The target is a winged helix-turn-helix transcriptional regulator from Alphaproteobacteria: MAAEFLKTLANPNRLIILGRLMKGELCVSDLEKKLDISQSALSQHLSKMRGQGILSRRRDRQQIFYSISDKRVEKFMDLTSELFSKK

The starting nanobody, numbered sequentially along its chain: QVQLVESGGGLVQAGGSLKVSCAASGRPVSLFAVAWFRQAPGKEREFVSGIDLAGSTDYADSVKGRFTISRDNTKNTVSLQMDSLKPEDTAVYYCAADYFGGLFGRWSSNWAYWGQGTQVTVSS

Backbone model:
């Protein structure tokens, strides 16, 4: 469980996606604008994190929204930032 | 959630100096990369300067050598010292925060947390 959680988060683009979602849910088009990756690569990252229970997906009309559903993610992001922050 | 409030804007003559500050509350500023953006009337918001988690700094070419970004974790602030100001520096200055902003030297304009901005006006 812990190893799979860490393996899922061990990717620069997935960390960036999570950082953007810390404020709240975003639709796929907003996430695409924030990343320099292909649409198919973004879809694969989102699907992987949803499959591991890290993200939730909801549909509103023609838009798909993702949000963080694993409460451990916020603590992980804070701890990682704290450990790698200068000083 | 982190809240960001800019201060220190104002009117200054060309060649003068001004310091703008970004105060973070709710969360330590040290958890984030922080960047300054600016937007002049009728123009798109543009990157000015950033400081990442490791303390590495970057600057837009138009401000290099004139502007200095610094972070004070004790005061929970990030500041931008602006020297040798020019009329073209006139803009609303925004601070922004993100967990991994500036990663791989990329300072995108879409950040998680934004302040409301502070006006800087440089007169001739």
């Amino acid at each position: 469980m812990a190893a799979e959680f860490l393996k899922t988060l061990a990717n620069p683009n997935r960390l960036i996606i999570l950082g953007r979602l810390m404020k709240g849910e975003l639709c796929v088009s907003d996430l695409e604008k924030k990343l320099d990756i292909s649409q198919s690569a973004l879809s694969q990252h989102l699907s992987k994190m949803r499959g591991q229970g890290i993200l939730s997906r909801r549909r509103d009309r023609q838009q798909i929204f993702y949000s963080i559903s694993d409460k451990r993610v916020e603590k992980f992001m804070d701890l990682t930032s704290e450990l790698f922050s200068k000083k | 959630q982190v809240q960001l409030v800019e201060s220190g804007g104002g009117l200054v003559q060309a060649g003068g100096s001004l310091k703008v500050s970004c105060a973070a509350s709710g969360r330590p500023v040290s958890l984030f990369a922080v960047a300054w953006f600016r937007q002049a009337p009728g123009k798109e918001r543009e990157f000015v300067s950033g400081i990442d988690l490791a303390g590495s700094t970057d600057y837009a070419d138009s401000v290099k050598g004139r502007f200095t970004i610094s972070r004070d974790n004790t005061k929970n602030t990030v500041s931008l010292q602006m020297d040798s100001l020019k009329p073209e520096d006139t803009a609303v200055y925004y601070c922004a925060a993100d967990y991994f902003g500036g990663l791989f030297g990329r300072w995108s304009s879409n950040w998680a947390y934004w302040g409301q901005g502070t006006q800087v006006t440089v007169s001739s």

Every structure and binding verdict here comes from computation rather than experiment.

Q: Is the L31T, G55A, F100S, Y113G mutant predicted to bind more tightly or more loosely than the starting design, our template?

A: More loosely. Neither molecule settles into a reliable position on the target, so there are no contacts to explain the difference.

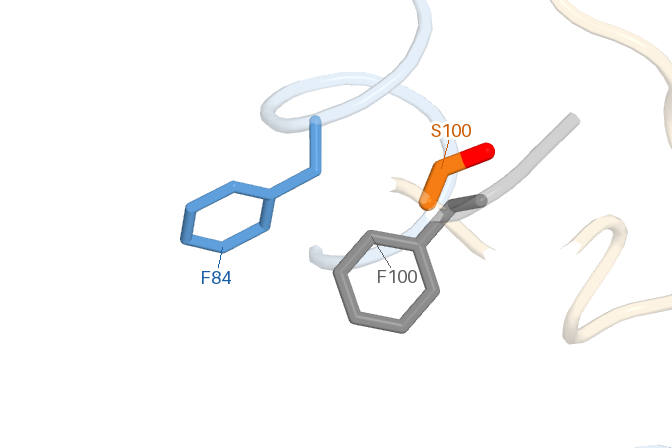
F100S near target F84, with the old binder laid onto the new pose; in the close-ups, old side chains are gray, new ones orange and target residues blue. Only one of the repeated predictions is pictured each time, with dashes for its possible hydrogen bonds; the description keeps to bonds found in a majority of the models.

Q: With L31I, L53I, Y99V and L103G, is predicted binding tightened or loosened?

A: Loosened, by the look of it. The substitutions reshape or shrink hydrophobic side chains in all three CDR loops, but the placement stays too uncertain to say why they hurt.

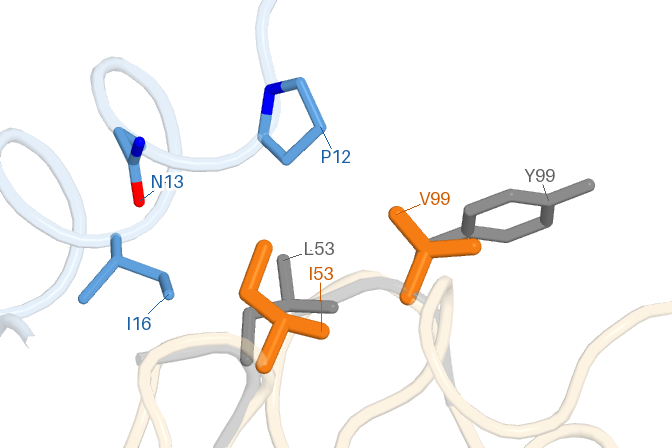
Y99V and L53I with target P12, N13 and I16, the old binder laid onto the new pose.

Q: How does the P28S, L31R, G101L, N110F mutant fare against the template?

A: It fares worse in the prediction. CDR1 gains a charge and CDR3 two bulky hydrophobic groups, yet no dependable interface appears.

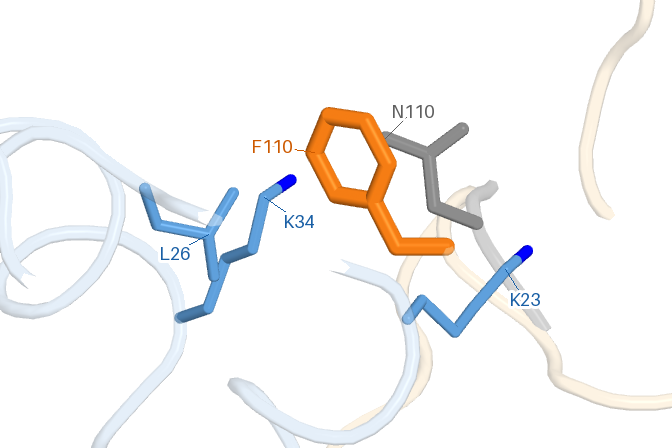
N110F with target K23, L26 and K34, the old binder laid onto the new pose.

Q: Do L31K, G101L, L103G and N110F weaken predicted binding?

A: Yes, they do, and the docking remains unresolved. This mutant shares G101L, N110F and a positive charge at binder position 31 with the previous one, but we cannot tell which of these matters.

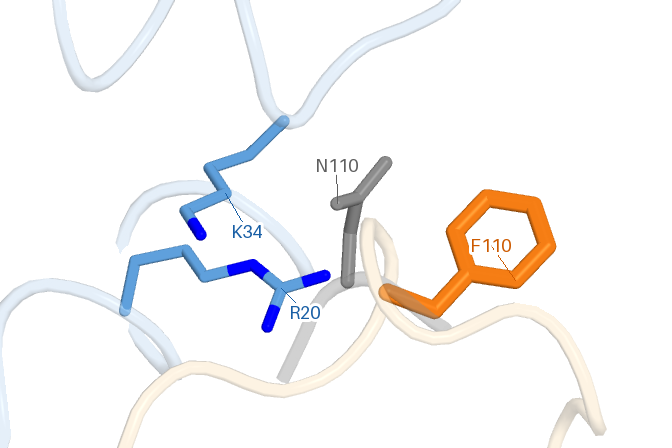
N110F with target R20 and K34, the old binder laid onto the new pose.

Q: How does the S30L, Y99K, R106N, Y113D mutant compare with the template in predicted affinity?

A: It falls short. Two CDR3 tyrosines give way to charged residues, with no trustworthy contacts to interpret. The starting design remains the template.

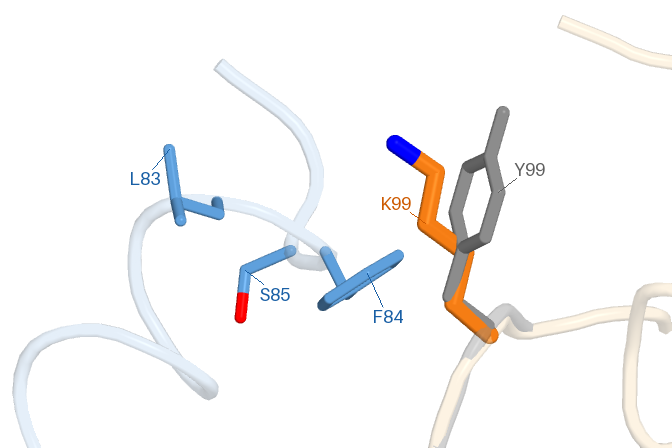
Y99K with target L83, F84 and S85, the old binder laid onto the new pose.

Q: What happens to predicted binding if we go with L53T, G55R, A112T and Y113W?

A: It improves, and a well-defined complex emerges. In CDR2, T53 rests against target S85 and forms a backbone-to-backbone hydrogen bond with target K86, while R55 hydrogen-bonds to the backbone of target K87. Together they hold the end of the target chain.

In CDR3, W113 lies against target M22 and K23, and T112 grazes target G19, R20 and K23. Tryptophan's broad ring plausibly suits methionine and the hydrocarbon stem of lysine, though no substitution can be credited alone. All four enter the template.

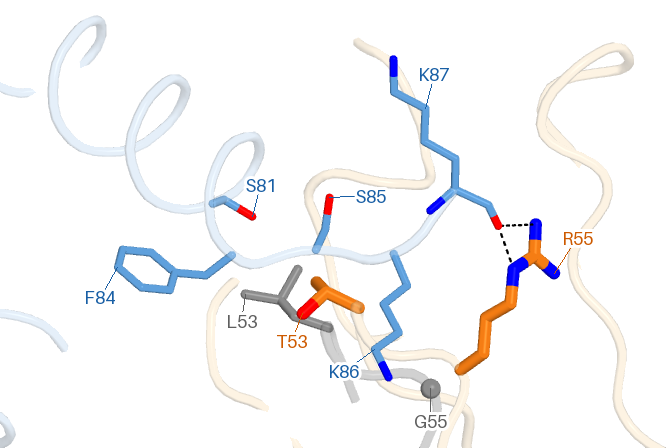
L53T and G55R with target S81, F84, S85, K86 and K87.

Q: Is the A54K, L103S mutant expected to bind more tightly or more loosely than the template?

A: More tightly, and both substitutions are kept. Binder A54 only brushed target K86, and K54 brushes both F84 and K86. Binder position 103 has no lasting contact before or after. Elsewhere, binder S109 gains a hydrogen bond to the backbone of target K33, while binder R71 loses one to the backbone of target K86. These contacts do not clearly explain the gain.

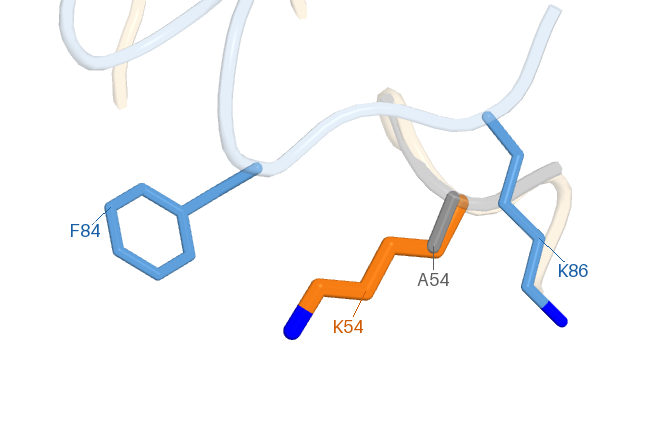
A54K with target F84 and K86.

Q: With Y99P and S109T, is modelled binding tightened or loosened?

A: Greatly loosened, and the binder loses its defined position. In the template, Y99 in CDR3 nestles against target M22, M77 and S81 and hydrogen-bonds to target D78. Binder S109 contacts target K34 and forms hydrogen bonds with K33 and K34. Proline offers neither tyrosine's aromatic ring nor its hydroxyl, a likely cost, although threonine's extra methyl may also interfere.

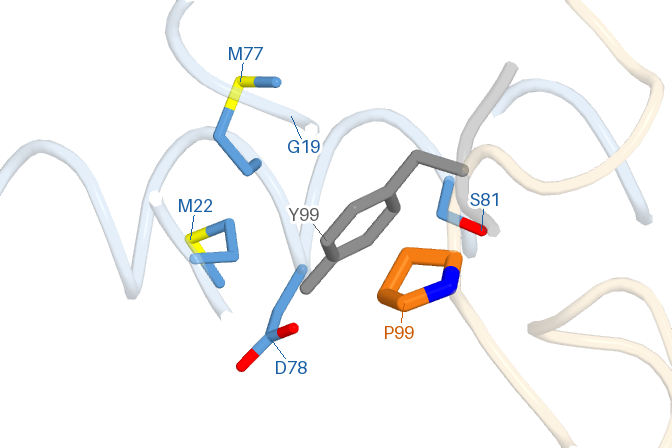
Y99P with target G19, M22, M77, D78 and S81.

Q: How does the R27E, S30G, L31V, Y99F mutant fare?

A: Far worse in the prediction, with no reliable placement. In the template's CDR1, R27 forms salt bridges with target E74 and D78, so a glutamate would probably be repelled. Binder L31 sits against target D78, S81 and E82, whereas S30 only skims the surface. Valine shortens the reach of L31, and Y99F removes the hydroxyl available to target D78. Several losses may be adding up.

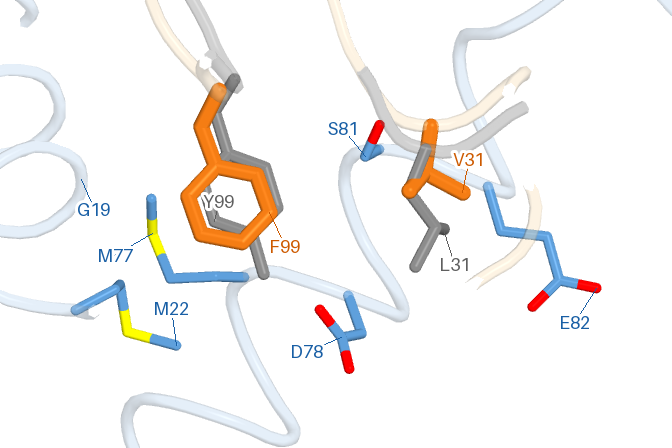
Y99F and L31V with target G19, M22, M77, D78, S81 and E82, the mutant laid onto the template's pose.

Q: Do T53L, G102N, S109N and W113Y weaken predicted binding?

A: Yes, and the docking becomes uncertain. Binder G102 has no persistent contact to lose, but T53, S109 and W113 each engage a different part of the target. Two of the substitutions restore starting residues, which fits the idea that T53 or W113 helps anchor the complex.

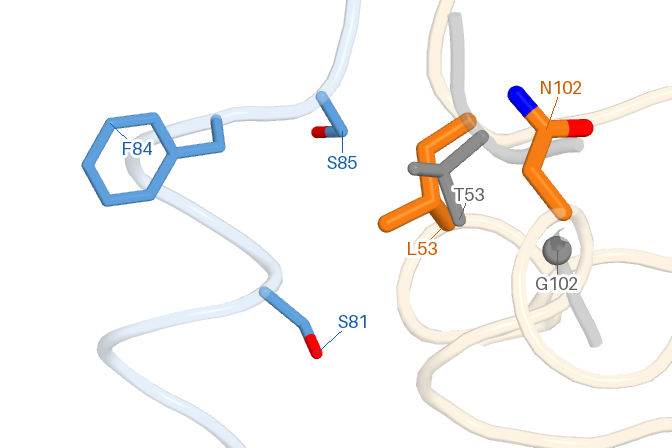
T53L and G102N with target S81, F84 and S85.

Q: How does the Y99H, F104M mutant compare with the template in expected affinity?

A: It falls short and has no settled position. Binder F104 makes no regular contact in this template, so suspicion falls on Y99H. Histidine is aromatic and can hydrogen-bond, but it may be too short and polar both to cover the target's methionines and to reach D78.

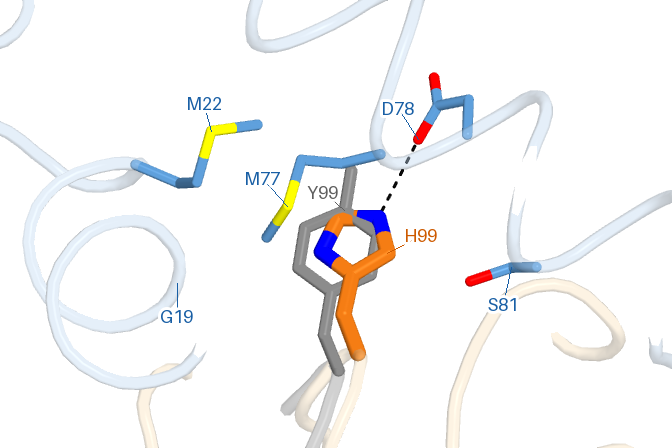
Y99H with target G19, M22, M77, D78 and S81.

Q: What happens to predicted binding with T53Y and F100V?

A: It gets much weaker, and the complex is no longer well defined. The template's F100, in CDR3, covers a hydrophobic patch formed by target L15, I16 and M77, which valine probably cannot fill. A tyrosine at binder position 53 might also crowd target S85.

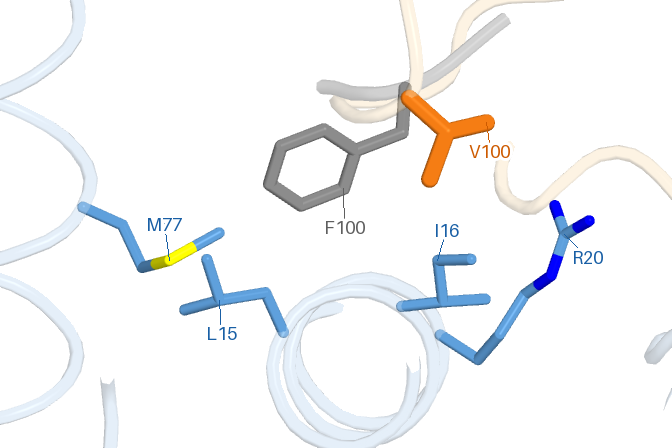
F100V with target L15, I16, R20 and M77.

Q: Is the L31I, S109D mutant predicted to bind more tightly or more loosely?

A: More loosely, with an uncertain placement. Isoleucine branches closer to the backbone than leucine, which could disturb binder L31's fit and its backbone hydrogen bond to target S81. Aspartate might seem a good partner for target K33 and K34, but binder S109 bonds to the backbone of K33, so geometry may matter more than charge.

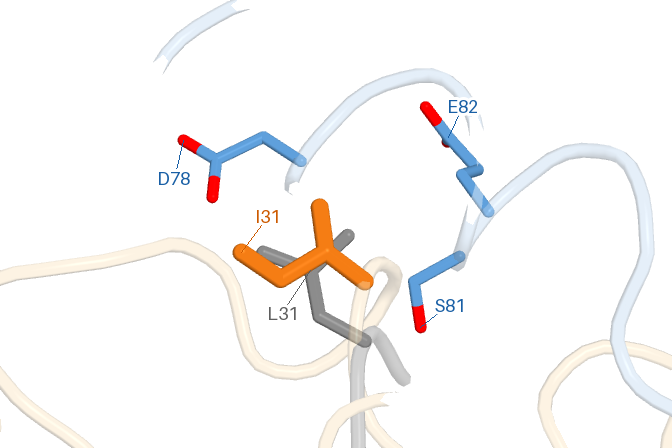
L31I with target D78, S81 and E82.

Q: With R55G, S109N, W111P and T112A, is computed binding tightened or loosened?

A: Loosened, it seems, and again the binder has no dependable position. The substitutions remove the arginine that bonds to target K87, replace the serine beside target K33 and trim the threonine resting on target K23. Binder W111 only grazes target K34. The blame cannot be divided among them.

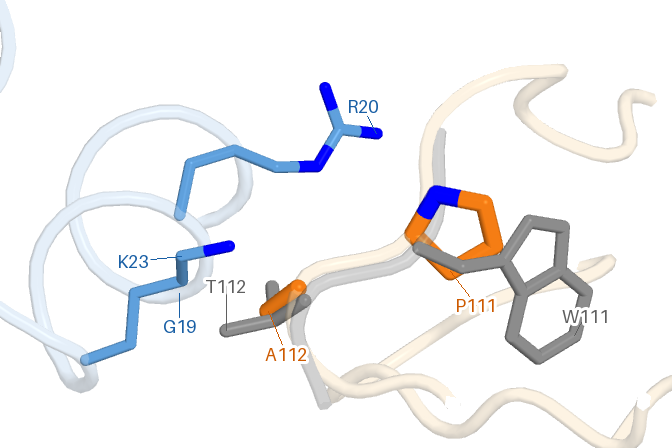
T112A and W111P with target G19, R20 and K23.

Q: How does the R27K mutant fare against the template?

A: It is predicted to fare better, and here one substitution earns the credit. Binder K27 keeps both salt bridges to target E74 and D78 and now also fits closely against those residues. The slimmer lysine tip apparently suits this acidic pair better, even though binder S109 loses its hydrogen bond to target K33. K27 joins the template.

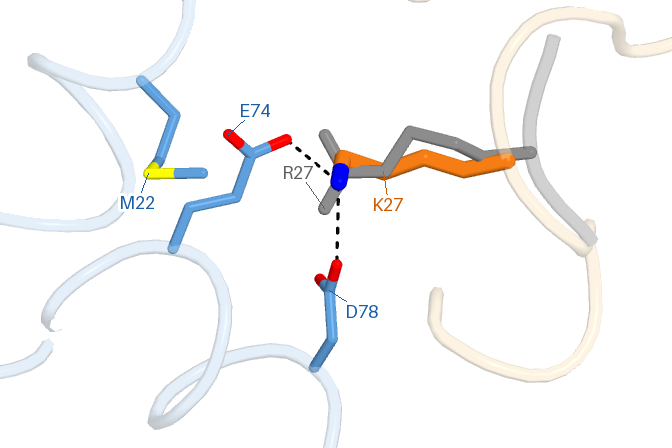
R27K with target M22, E74 and D78.

Q: Do V29I, G102P, F104Q and N110P weaken predicted binding?

A: No, they strengthen it, and the contacts of CDR3 are rearranged. Binder N110 had a backbone hydrogen bond to target R20, whereas P110 lies against target K33 and K34 and bonds to K34 through its backbone. Binder F104 had come to rest on target I16, while Q104 meets target D36. Binder positions 29 and 102 still make no lasting contact.

Binder D98 moves its salt bridge from target R20 to K34, and binder G101 and S103 gain hydrogen bonds to that same lysine. The prolines may stiffen the loop in a shape that surrounds it, though their effect is not isolated. All four substitutions are carried forward.

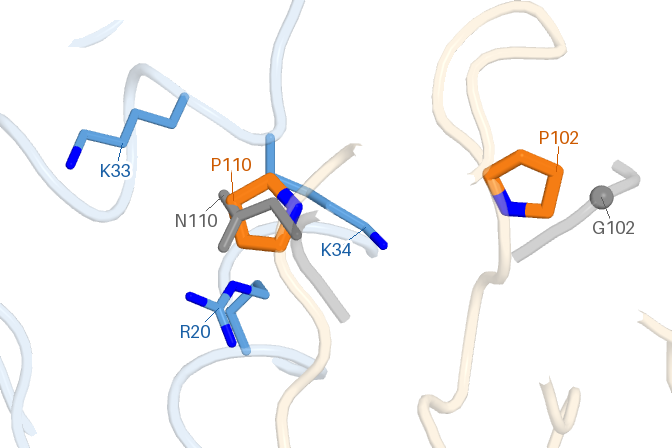
N110P and G102P with target R20, K33 and K34.

Q: How does the T53L, K54A, Q104D, W111P mutant compare with the template in predicted affinity?

A: It falls far short. Binder L53 keeps the backbone bond to target K86 and actually touches more residues than threonine does, while positions 54 and 111 keep their light contacts. But binder D104 loses touch with target D36, perhaps because like charges repel.

Binder D98 swings back from target K34 to R20, binder K27 fits less closely against target E74, and binder Y99 leaves target S81. New contacts from binder S30 and F100 evidently do not compensate.

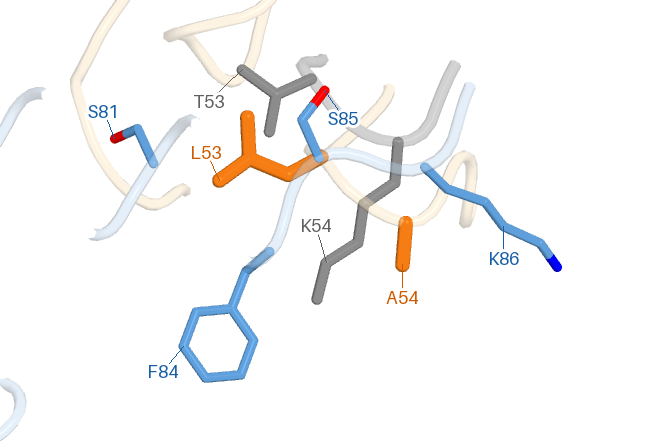
T53L and K54A with target S81, F84, S85 and K86.

Q: What happens to modelled binding if we go with S30T, L31I, D98R and S103R?

A: It gets much weaker, and the binder shifts on the target. D98R removes the salt bridge to target K34 and S103R the hydrogen bond to its backbone. Two arginines are probably poor neighbours for that lysine. Binder I31 keeps leucine's neighbours but loses the backbone bond to target S81, while T30, like serine, just skims target S85. Binder K27, Y99 and F100 each give up a close contact too.

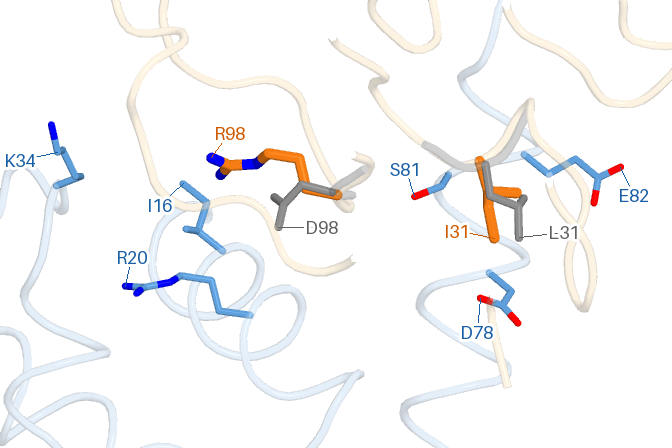
L31I and D98R with target I16, R20, K34, D78, S81 and E82.

Q: Is the S103E mutant expected to bind more tightly or more loosely than the template?

A: More loosely. Binder S103 hydrogen-bonds to the backbone of target K34, but glutamate finds no stable partner. Binder G101 also loses its bond to K34, Q104 leaves target D36 and Y99 leaves target S81, against one new backbone bond from binder W111 to target R20. Since arginine loses the contact at this position too, a small hydroxyl side chain seems to fit better than a long one of either charge.

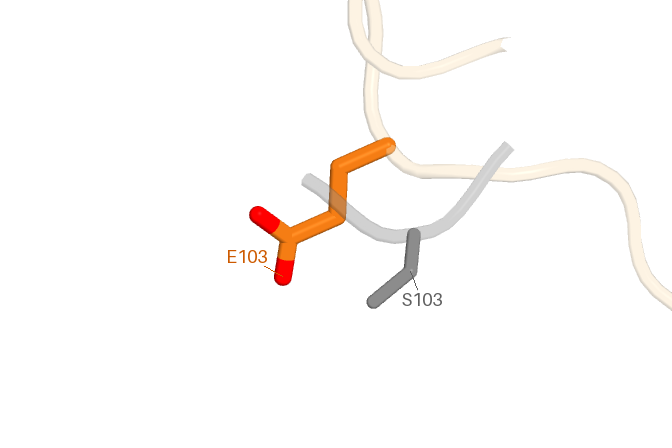
S103E, with the old binder laid onto the new pose and no target residue close enough to be drawn.

The best design is therefore the template that emerged from V29I, G102P, F104Q and N110P: QVQLVESGGGLVQAGGSLKVSCAASGKPISLFAVAWFRQAPGKEREFVSGIDTKRSTDYADSVKGRFTISRDNTKNTVSLQMDSLKPEDTAVYYCAADYFGPSQGRWSSPWTWWGQGTQVTVSS

It also carries R27K, L53T, A54K, G55R, L103S, A112T and Y113W. It is predicted to bind far better than the start, through a well-defined interface.

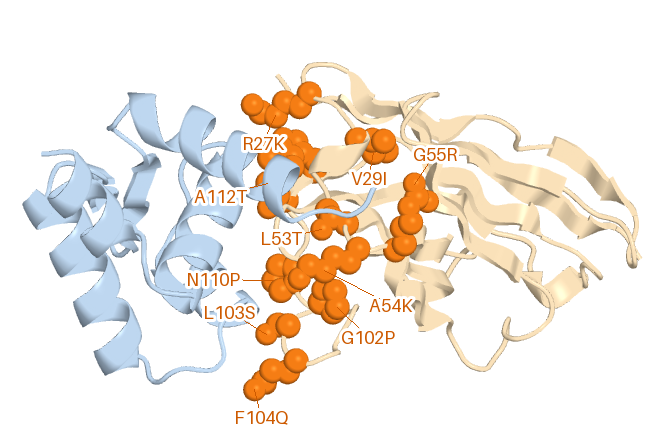
The whole final complex, with the target pale blue, the binder pale orange and side chains that differ from the start as orange spheres.

What, then, does this target want? The predictions favor large aromatic side chains against its helices: binder F100 on target L15, I16 and M77, binder Y99 between the target's methionines and D78, and binder W113 on target M22 and K23, with T112 alongside, bonding to target R20. They favor lysine at binder position 27 for the acidic E74 and D78, and leucine at 31 against target S81.

Around target K34, they favor an acidic D98, a small S103 and backbone hydrogen bonds from a loop that includes G101 and P110, with a neutral Q104 beside target D36. At the end of the target chain, they favor T53 and R55 bonding to the backbone.

They disfavor long charged residues at binder position 103. With less certainty, since these substitutions come in groups, they also disfavor shrinking the aromatics, replacing L31 or S109, enlarging T53, and placing like charges opposite target K34, D36, E74 or D78.